Redesigning a minibinder against an integrase zinc-binding domain-containing protein

Our target was an integrase zinc-binding domain-containing protein from Coprinopsis marcescibilis, possibly just one domain of it. The site was a largely helical surface, with greasy side chains among charged ones and loops alongside.

Target sequence: MISLENEDSPQGISVPEIIQGQYNKCRFFRTVVHNPHQYKNFDLENDLLYMKLEDGRRVLAIPECKFNGRNIREIIIGEAHSLLAHLGTRKTLDYLTDHVWWKKIGQ

Starting binder, 75 residues long: DESEYEDLYLKVQILQLLMAILAEKYEEALERYRRSGSESDRREVEELREIFRVTYRKYQRARSRLIRLARRRSQ

The binder met this site with two helices, and each design was compared with the template, meaning the best binder so far. All structures and binding effects here were model predictions, and experiments might tell a different story.

Design 1. We began on the binder's second helix with Thr55Ala and Lys58Arg. Thr55 had rested on target Leu83, while Lys58 had a salt bridge to target Glu79 and a hydrogen bond to Ser82. The pair was predicted to boost binding and became the template. Arg58 gave up the bridge but kept Ser82, and binder Ala55, Arg58 and Leu18 all touched target Leu83. Fuller burial of that leucine may explain the gain.

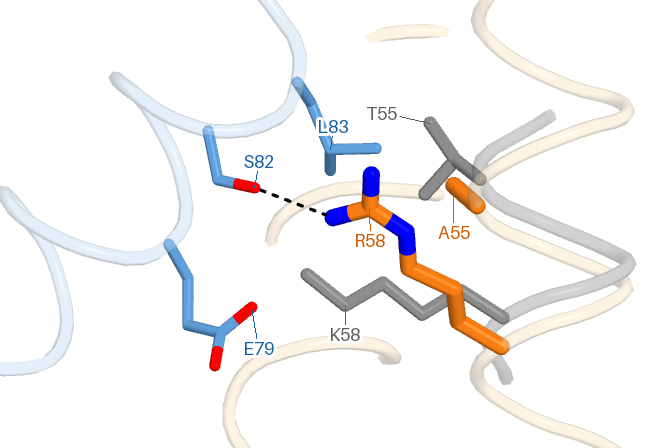
Lys58Arg and Thr55Ala beside target Glu79, Ser82 and Leu83, with old side chains gray, new ones orange and target residues blue. Each close-up shows one of several predicted models, with close polar atoms joined by dashes; the text goes by what most predictions agree on, which may be fewer bonds.

Design 2. On the first helix came Leu15Tyr and Ile21Thr. Leu15 had grazed target Glu79 and Leu83, and Ile21 had leaned on Tyr95 and His99. The result was a predicted loss. The binder shifted, Tyr15 hydrogen-bonded to target Glu79, and Thr21 traded both rings for Val100. Perhaps threonine was too small and polar there, though either change could have been responsible.

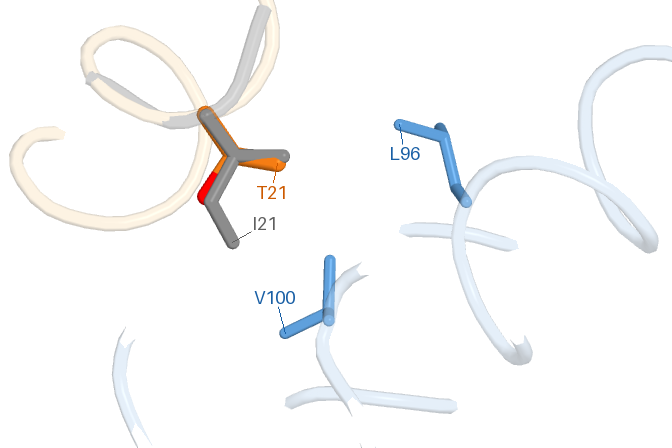
Ile21Thr near target Leu96 and Val100, with the old binder laid onto the new pose.

Design 3. Tyr9Arg replaced a ring that hydrogen-bonded to target Glu17 and lay against Ile18. This was predicted to be helpful, so Arg9 joined the template. Yet it only brushed Glu17, and the contacts did not explain the gain.

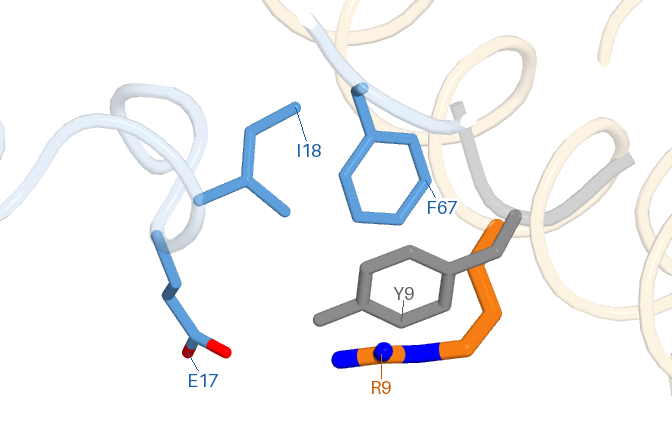
Tyr9Arg with target Glu17, Ile18 and Phe67.

Design 4. Next came Ser3Ala and Gln16Arg. Ser3 had a backbone hydrogen bond with target Asn68, and Gln16 skimmed the target's Gly12 to Ser14. The pair was predicted to be harmless but no better, and the template stayed. Both new residues made only glancing contact, suggesting that the lost bond mattered little.

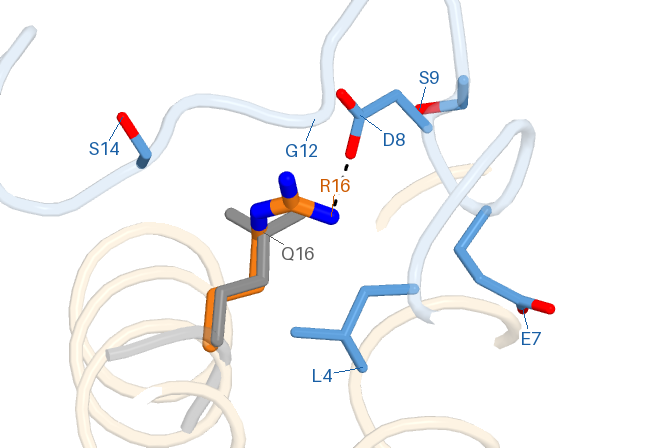
Gln16Arg near target Leu4, Glu7, Gly12 and Ser14.

Design 5. Glu6Ala and Val54Thr altered residues resting on target Phe67 and Leu83, respectively. Predicted binding hardly moved, and neither was kept. Each replacement held its partner, so a small side chain apparently sufficed.

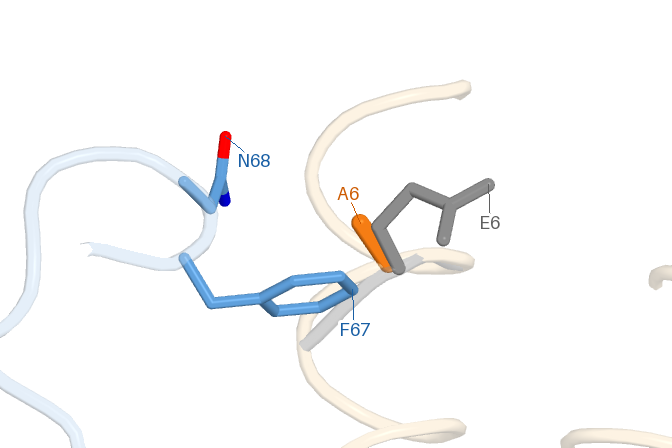
Glu6Ala beside target Phe67 and Asn68.

Design 6. Ile51Leu came with Phe52His. Ile51 had nestled among target Leu83, Leu84, His86 and Leu87, whereas Phe52 scarcely reached Leu4. Together they were predicted to diminish binding. Leu51 lost Leu83, His52 had no lasting partner, and the binder moved, breaking its Lys11 salt bridge to target Glu79. Isoleucine's branching may have fitted better, but its role was not isolated.

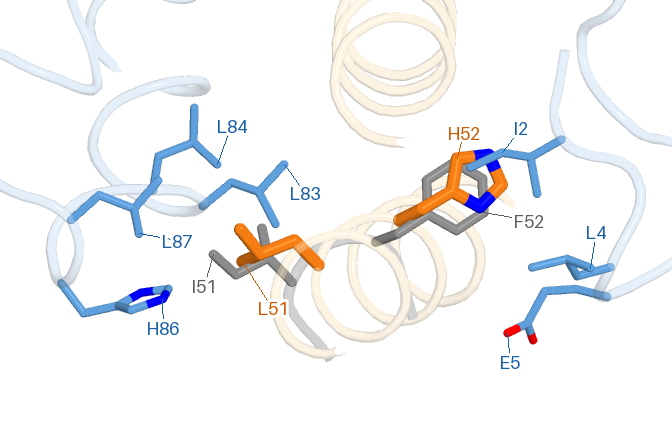
Ile51Leu and Phe52His with target Leu4, Leu83, Leu84, His86 and Leu87.

Design 7. Here we had Gln13Phe and Arg58Val. Gln13 had touched target Pro16 and hydrogen-bonded to the Glu17 backbone, while Arg58 held Ser82 and Leu83. The predicted loss was large, and the binder found no reliable placement. Without trustworthy contacts, crowding by the ring and loss of arginine's reach remained guesses.

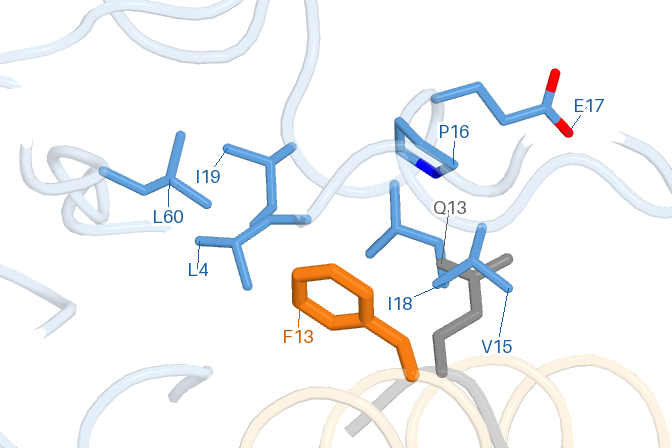
Gln13Phe near target Val15, Pro16, Glu17 and Ile18.

Design 8. Ile14Leu merely moved a branch in a side chain lying against target Ile75, Ile76 and Glu79. It was predicted to be very harmful. Leu14 kept both isoleucines but lost Glu79, and binder Lys11 lost its bridge to that same glutamate. With greasiness essentially unchanged, shape was the likely cause.

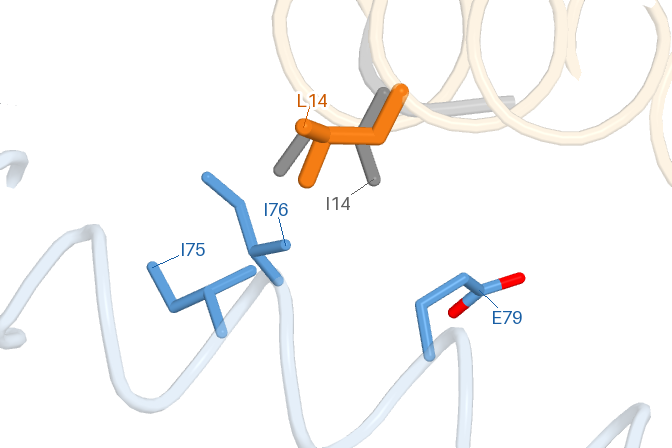
Ile14Leu against target Ile75, Ile76 and Glu79.

Design 9. Glu6Asp and Glu47Asp shortened two acids. Glu6 had touched target Phe67, and Glu47 had hydrogen-bonded to His86 while lying on Leu87. This brought a predicted loss. Asp6 kept Phe67 and Asp47 kept the hydrogen bond, but the Leu87 contact vanished. Since position 6 had tolerated alanine, shortened reach at 47 was the likelier culprit.

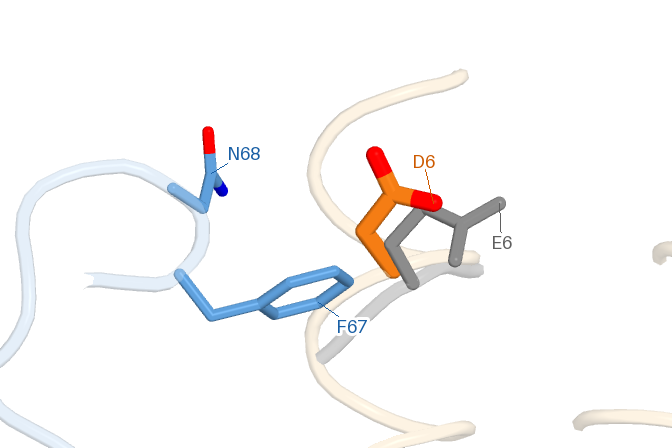
Glu6Asp beside target Phe67 and Asn68.

Design 10. Tyr26His changed a residue with no consistent target partner. It was predicted to be neutral and was not adopted. His26 reached target Leu4, a peripheral contact that seemed to add little.

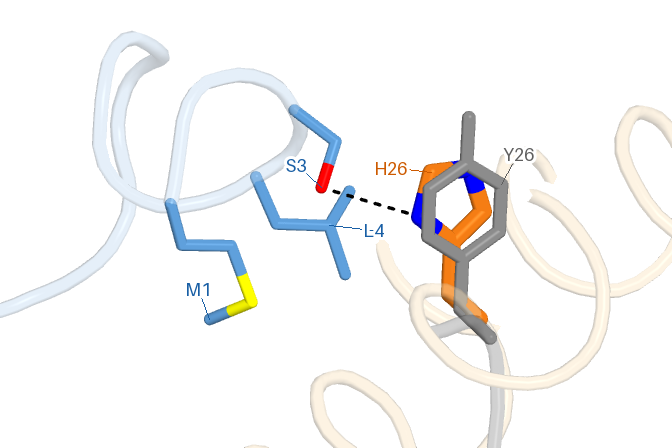
Tyr26His near target Met1, Ser3 and Leu4.

Design 11. Val54Arg put a long, charged side chain where valine had touched target Leu83. Predicted binding stayed level, as did the template. Arg54 kept that contact and hydrogen-bonded to the Leu83 backbone, but an exposed bond often just replaces one with water.

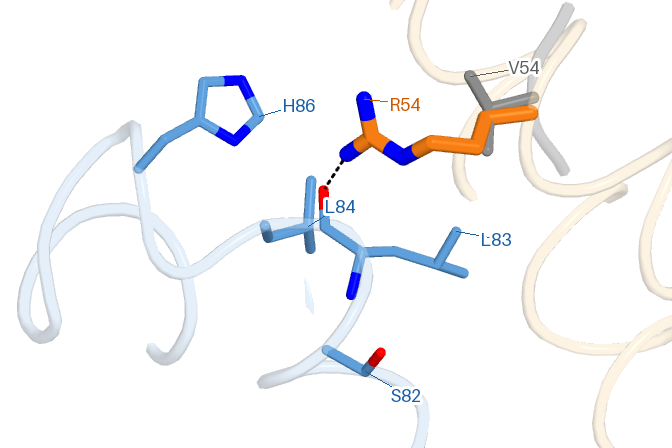
Val54Arg with target Ser82, Leu83, Leu84 and His86.

Design 12. Lys25Leu removed a lysine that lay along target Tyr95 and formed a salt bridge with Asp98. It was predicted to diminish binding sharply. Leu25 touched Tyr95 and His99 but left Asp98, and the binder shifted, again separating its Lys11 from target Glu79. A purely greasy side chain probably suited this polar edge poorly.

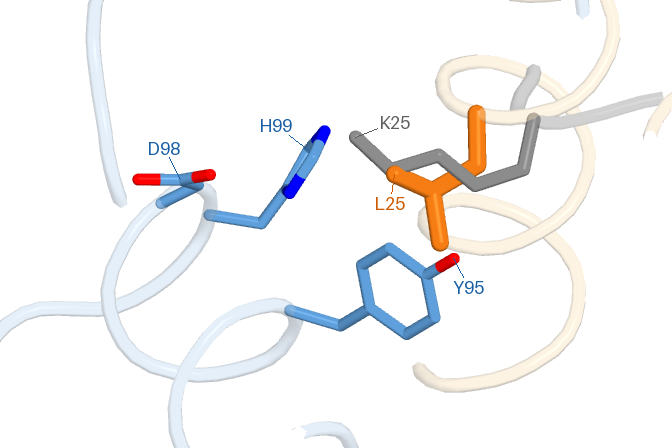
Lys25Leu beside target Tyr95, Asp98 and His99.

Design 13. Leu10Phe enlarged a residue tucked among target Ile18, Phe67, Ile72 and Ile75. The change was predicted to be harmful. Phe10 retained those partners, but binder Lys11 lost its bridge to target Glu79, hinting that the extra bulk disturbed the neighboring fit.

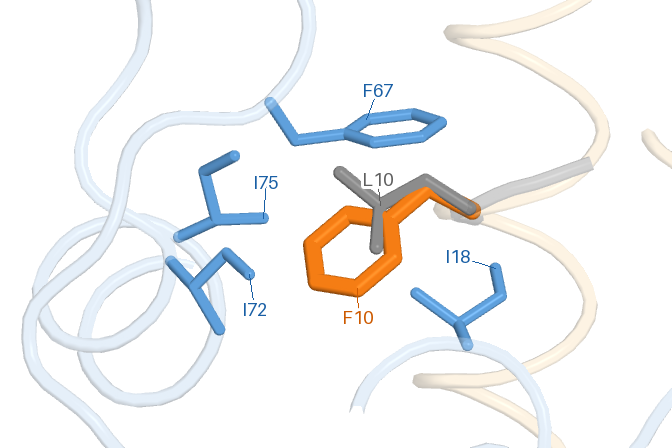
Leu10Phe among target Ile18, Phe67, Ile72 and Ile75.

Design 14. Arg9Gln was paired with Glu27Asp. Arg9 had only skimmed target Glu17, and Glu27 had no regular partner. A predicted loss followed. The binder slid, Gln9 grazed the target's Gln11 to Ile13 and Phe67, and Asp27 stayed free. Arginine's charge or length may have mattered, though the contacts left that unsettled.

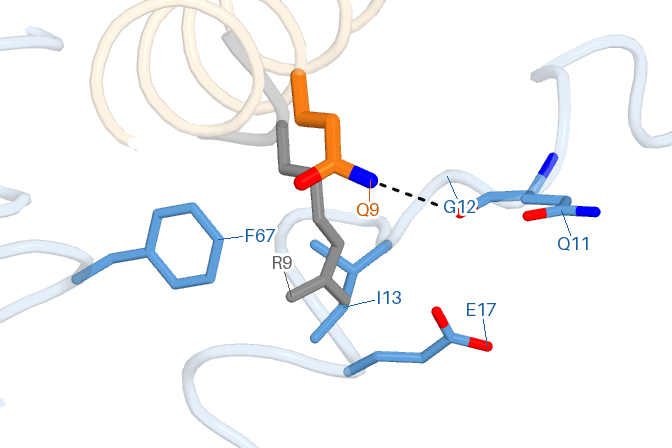
Arg9Gln with target Gln11, Gly12, Ile13, Glu17 and Phe67.

Design 15. Glu6Gln and Glu47Phe revisited the acids touching target Phe67 and the His86 and Leu87 pair, respectively. They were predicted to diminish binding. Gln6 added target Asn68 and Phe47 added Leu84, but the hydrogen bond to His86 disappeared, and binder Ile51 lost His86 and Leu87. The ring seemed to displace its own neighbor.

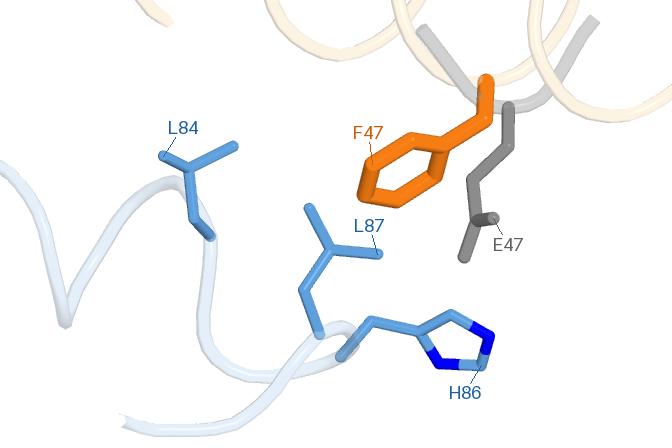
Glu47Phe against target Leu84, His86 and Leu87.

Design 16. Glu47Tyr, on its own, replaced the same glutamate at target His86 and Leu87. It too was predicted to be harmful. Tyr47 touched both without the hydrogen bond, while binder Ile51 lost both and target Leu84 as well. That strengthened the inference that a ring here competed with Ile51.

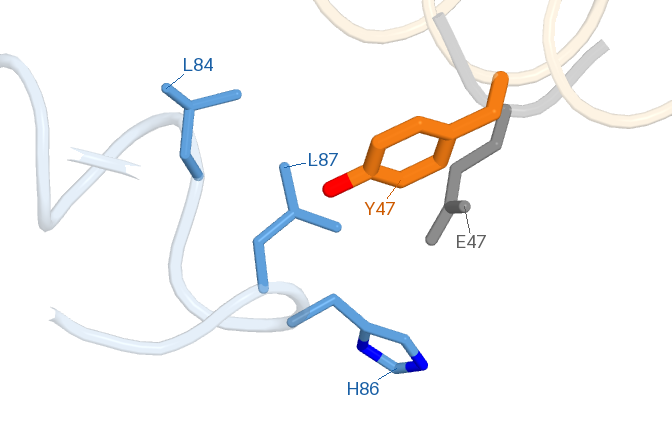
Glu47Tyr against target Leu84, His86 and Leu87.

Design 17. Val12Ile came with Gln13Gly. Val12 had no stable partner, and Gln13 had engaged target Pro16 and the Glu17 backbone. The pair gave a large predicted gain and became the template. In a shifted pose, Ile12 met target Gly12, Gly13 lightly touched the target's Ile13 to Val15, and binder Arg9 hydrogen-bonded to the target Gln11 backbone. Glycine usually weakens a helix, but here it may have made room for the target's loop, although the credit could not be divided.

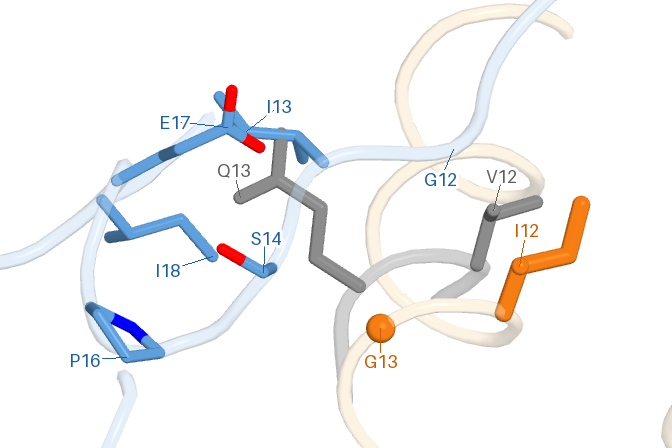
Gln13Gly and Val12Ile along target Gly12, Ile13, Ser14, Pro16, Glu17 and Ile18.

Design 18. Lys25His and Tyr26His replaced the lysine at target Tyr95 and Asp98 and its unengaged neighbor. They were predicted to be harmless, without earning a place in the template. His25 touched both target residues and hydrogen-bonded to the Tyr95 backbone, while His26 remained unpartnered. Unlike leucine, a polar ring could apparently stand in for the salt bridge.

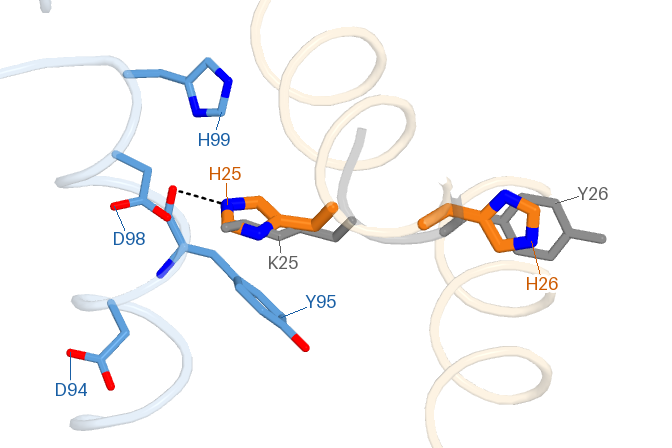
Lys25His and Tyr26His near target Asp94, Tyr95, Asp98 and His99.

The best binder overall was design 17, carrying Tyr9Arg, Val12Ile, Gln13Gly, Thr55Ala and Lys58Arg. It showed a large predicted gain over the start, with a confidently modelled interface.

Final sequence: DESEYEDLRLKIGILQLLMAILAEKYEEALERYRRSGSESDRREVEELREIFRVAYRRYQRARSRLIRLARRRSQ

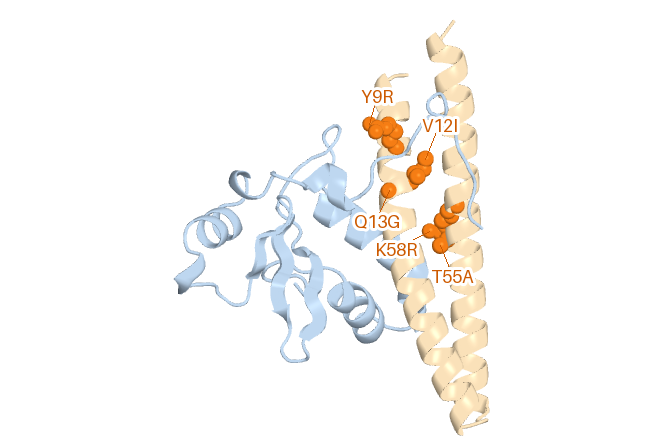
The whole final complex, with the target pale blue, the binder pale orange and side chains differing from the start as orange spheres.

So what did this target want? The predictions favored a precisely shaped aliphatic core: binder Leu10 by target Phe67 and Ile72, Ile14 on Ile75 and Ile76, and, less certainly, Ile21 at Tyr95 and Ile51 at Leu84 and Leu87. Around it they favored polar side chains with reach: binder Lys11 and Arg58 at target Glu79, Glu47 at His86, and lysine or histidine at position 25 by Asp98. They also favored Ala55 with Arg58 over target Leu83, and binder Arg9, Ile12 and Gly13 along the target's early loop. Binder positions 26 and 54 looked tolerant. The predictions argued against rings at 10 or 47, leucine at 14 or 25, and changes that pulled binder Lys11 away from target Glu79.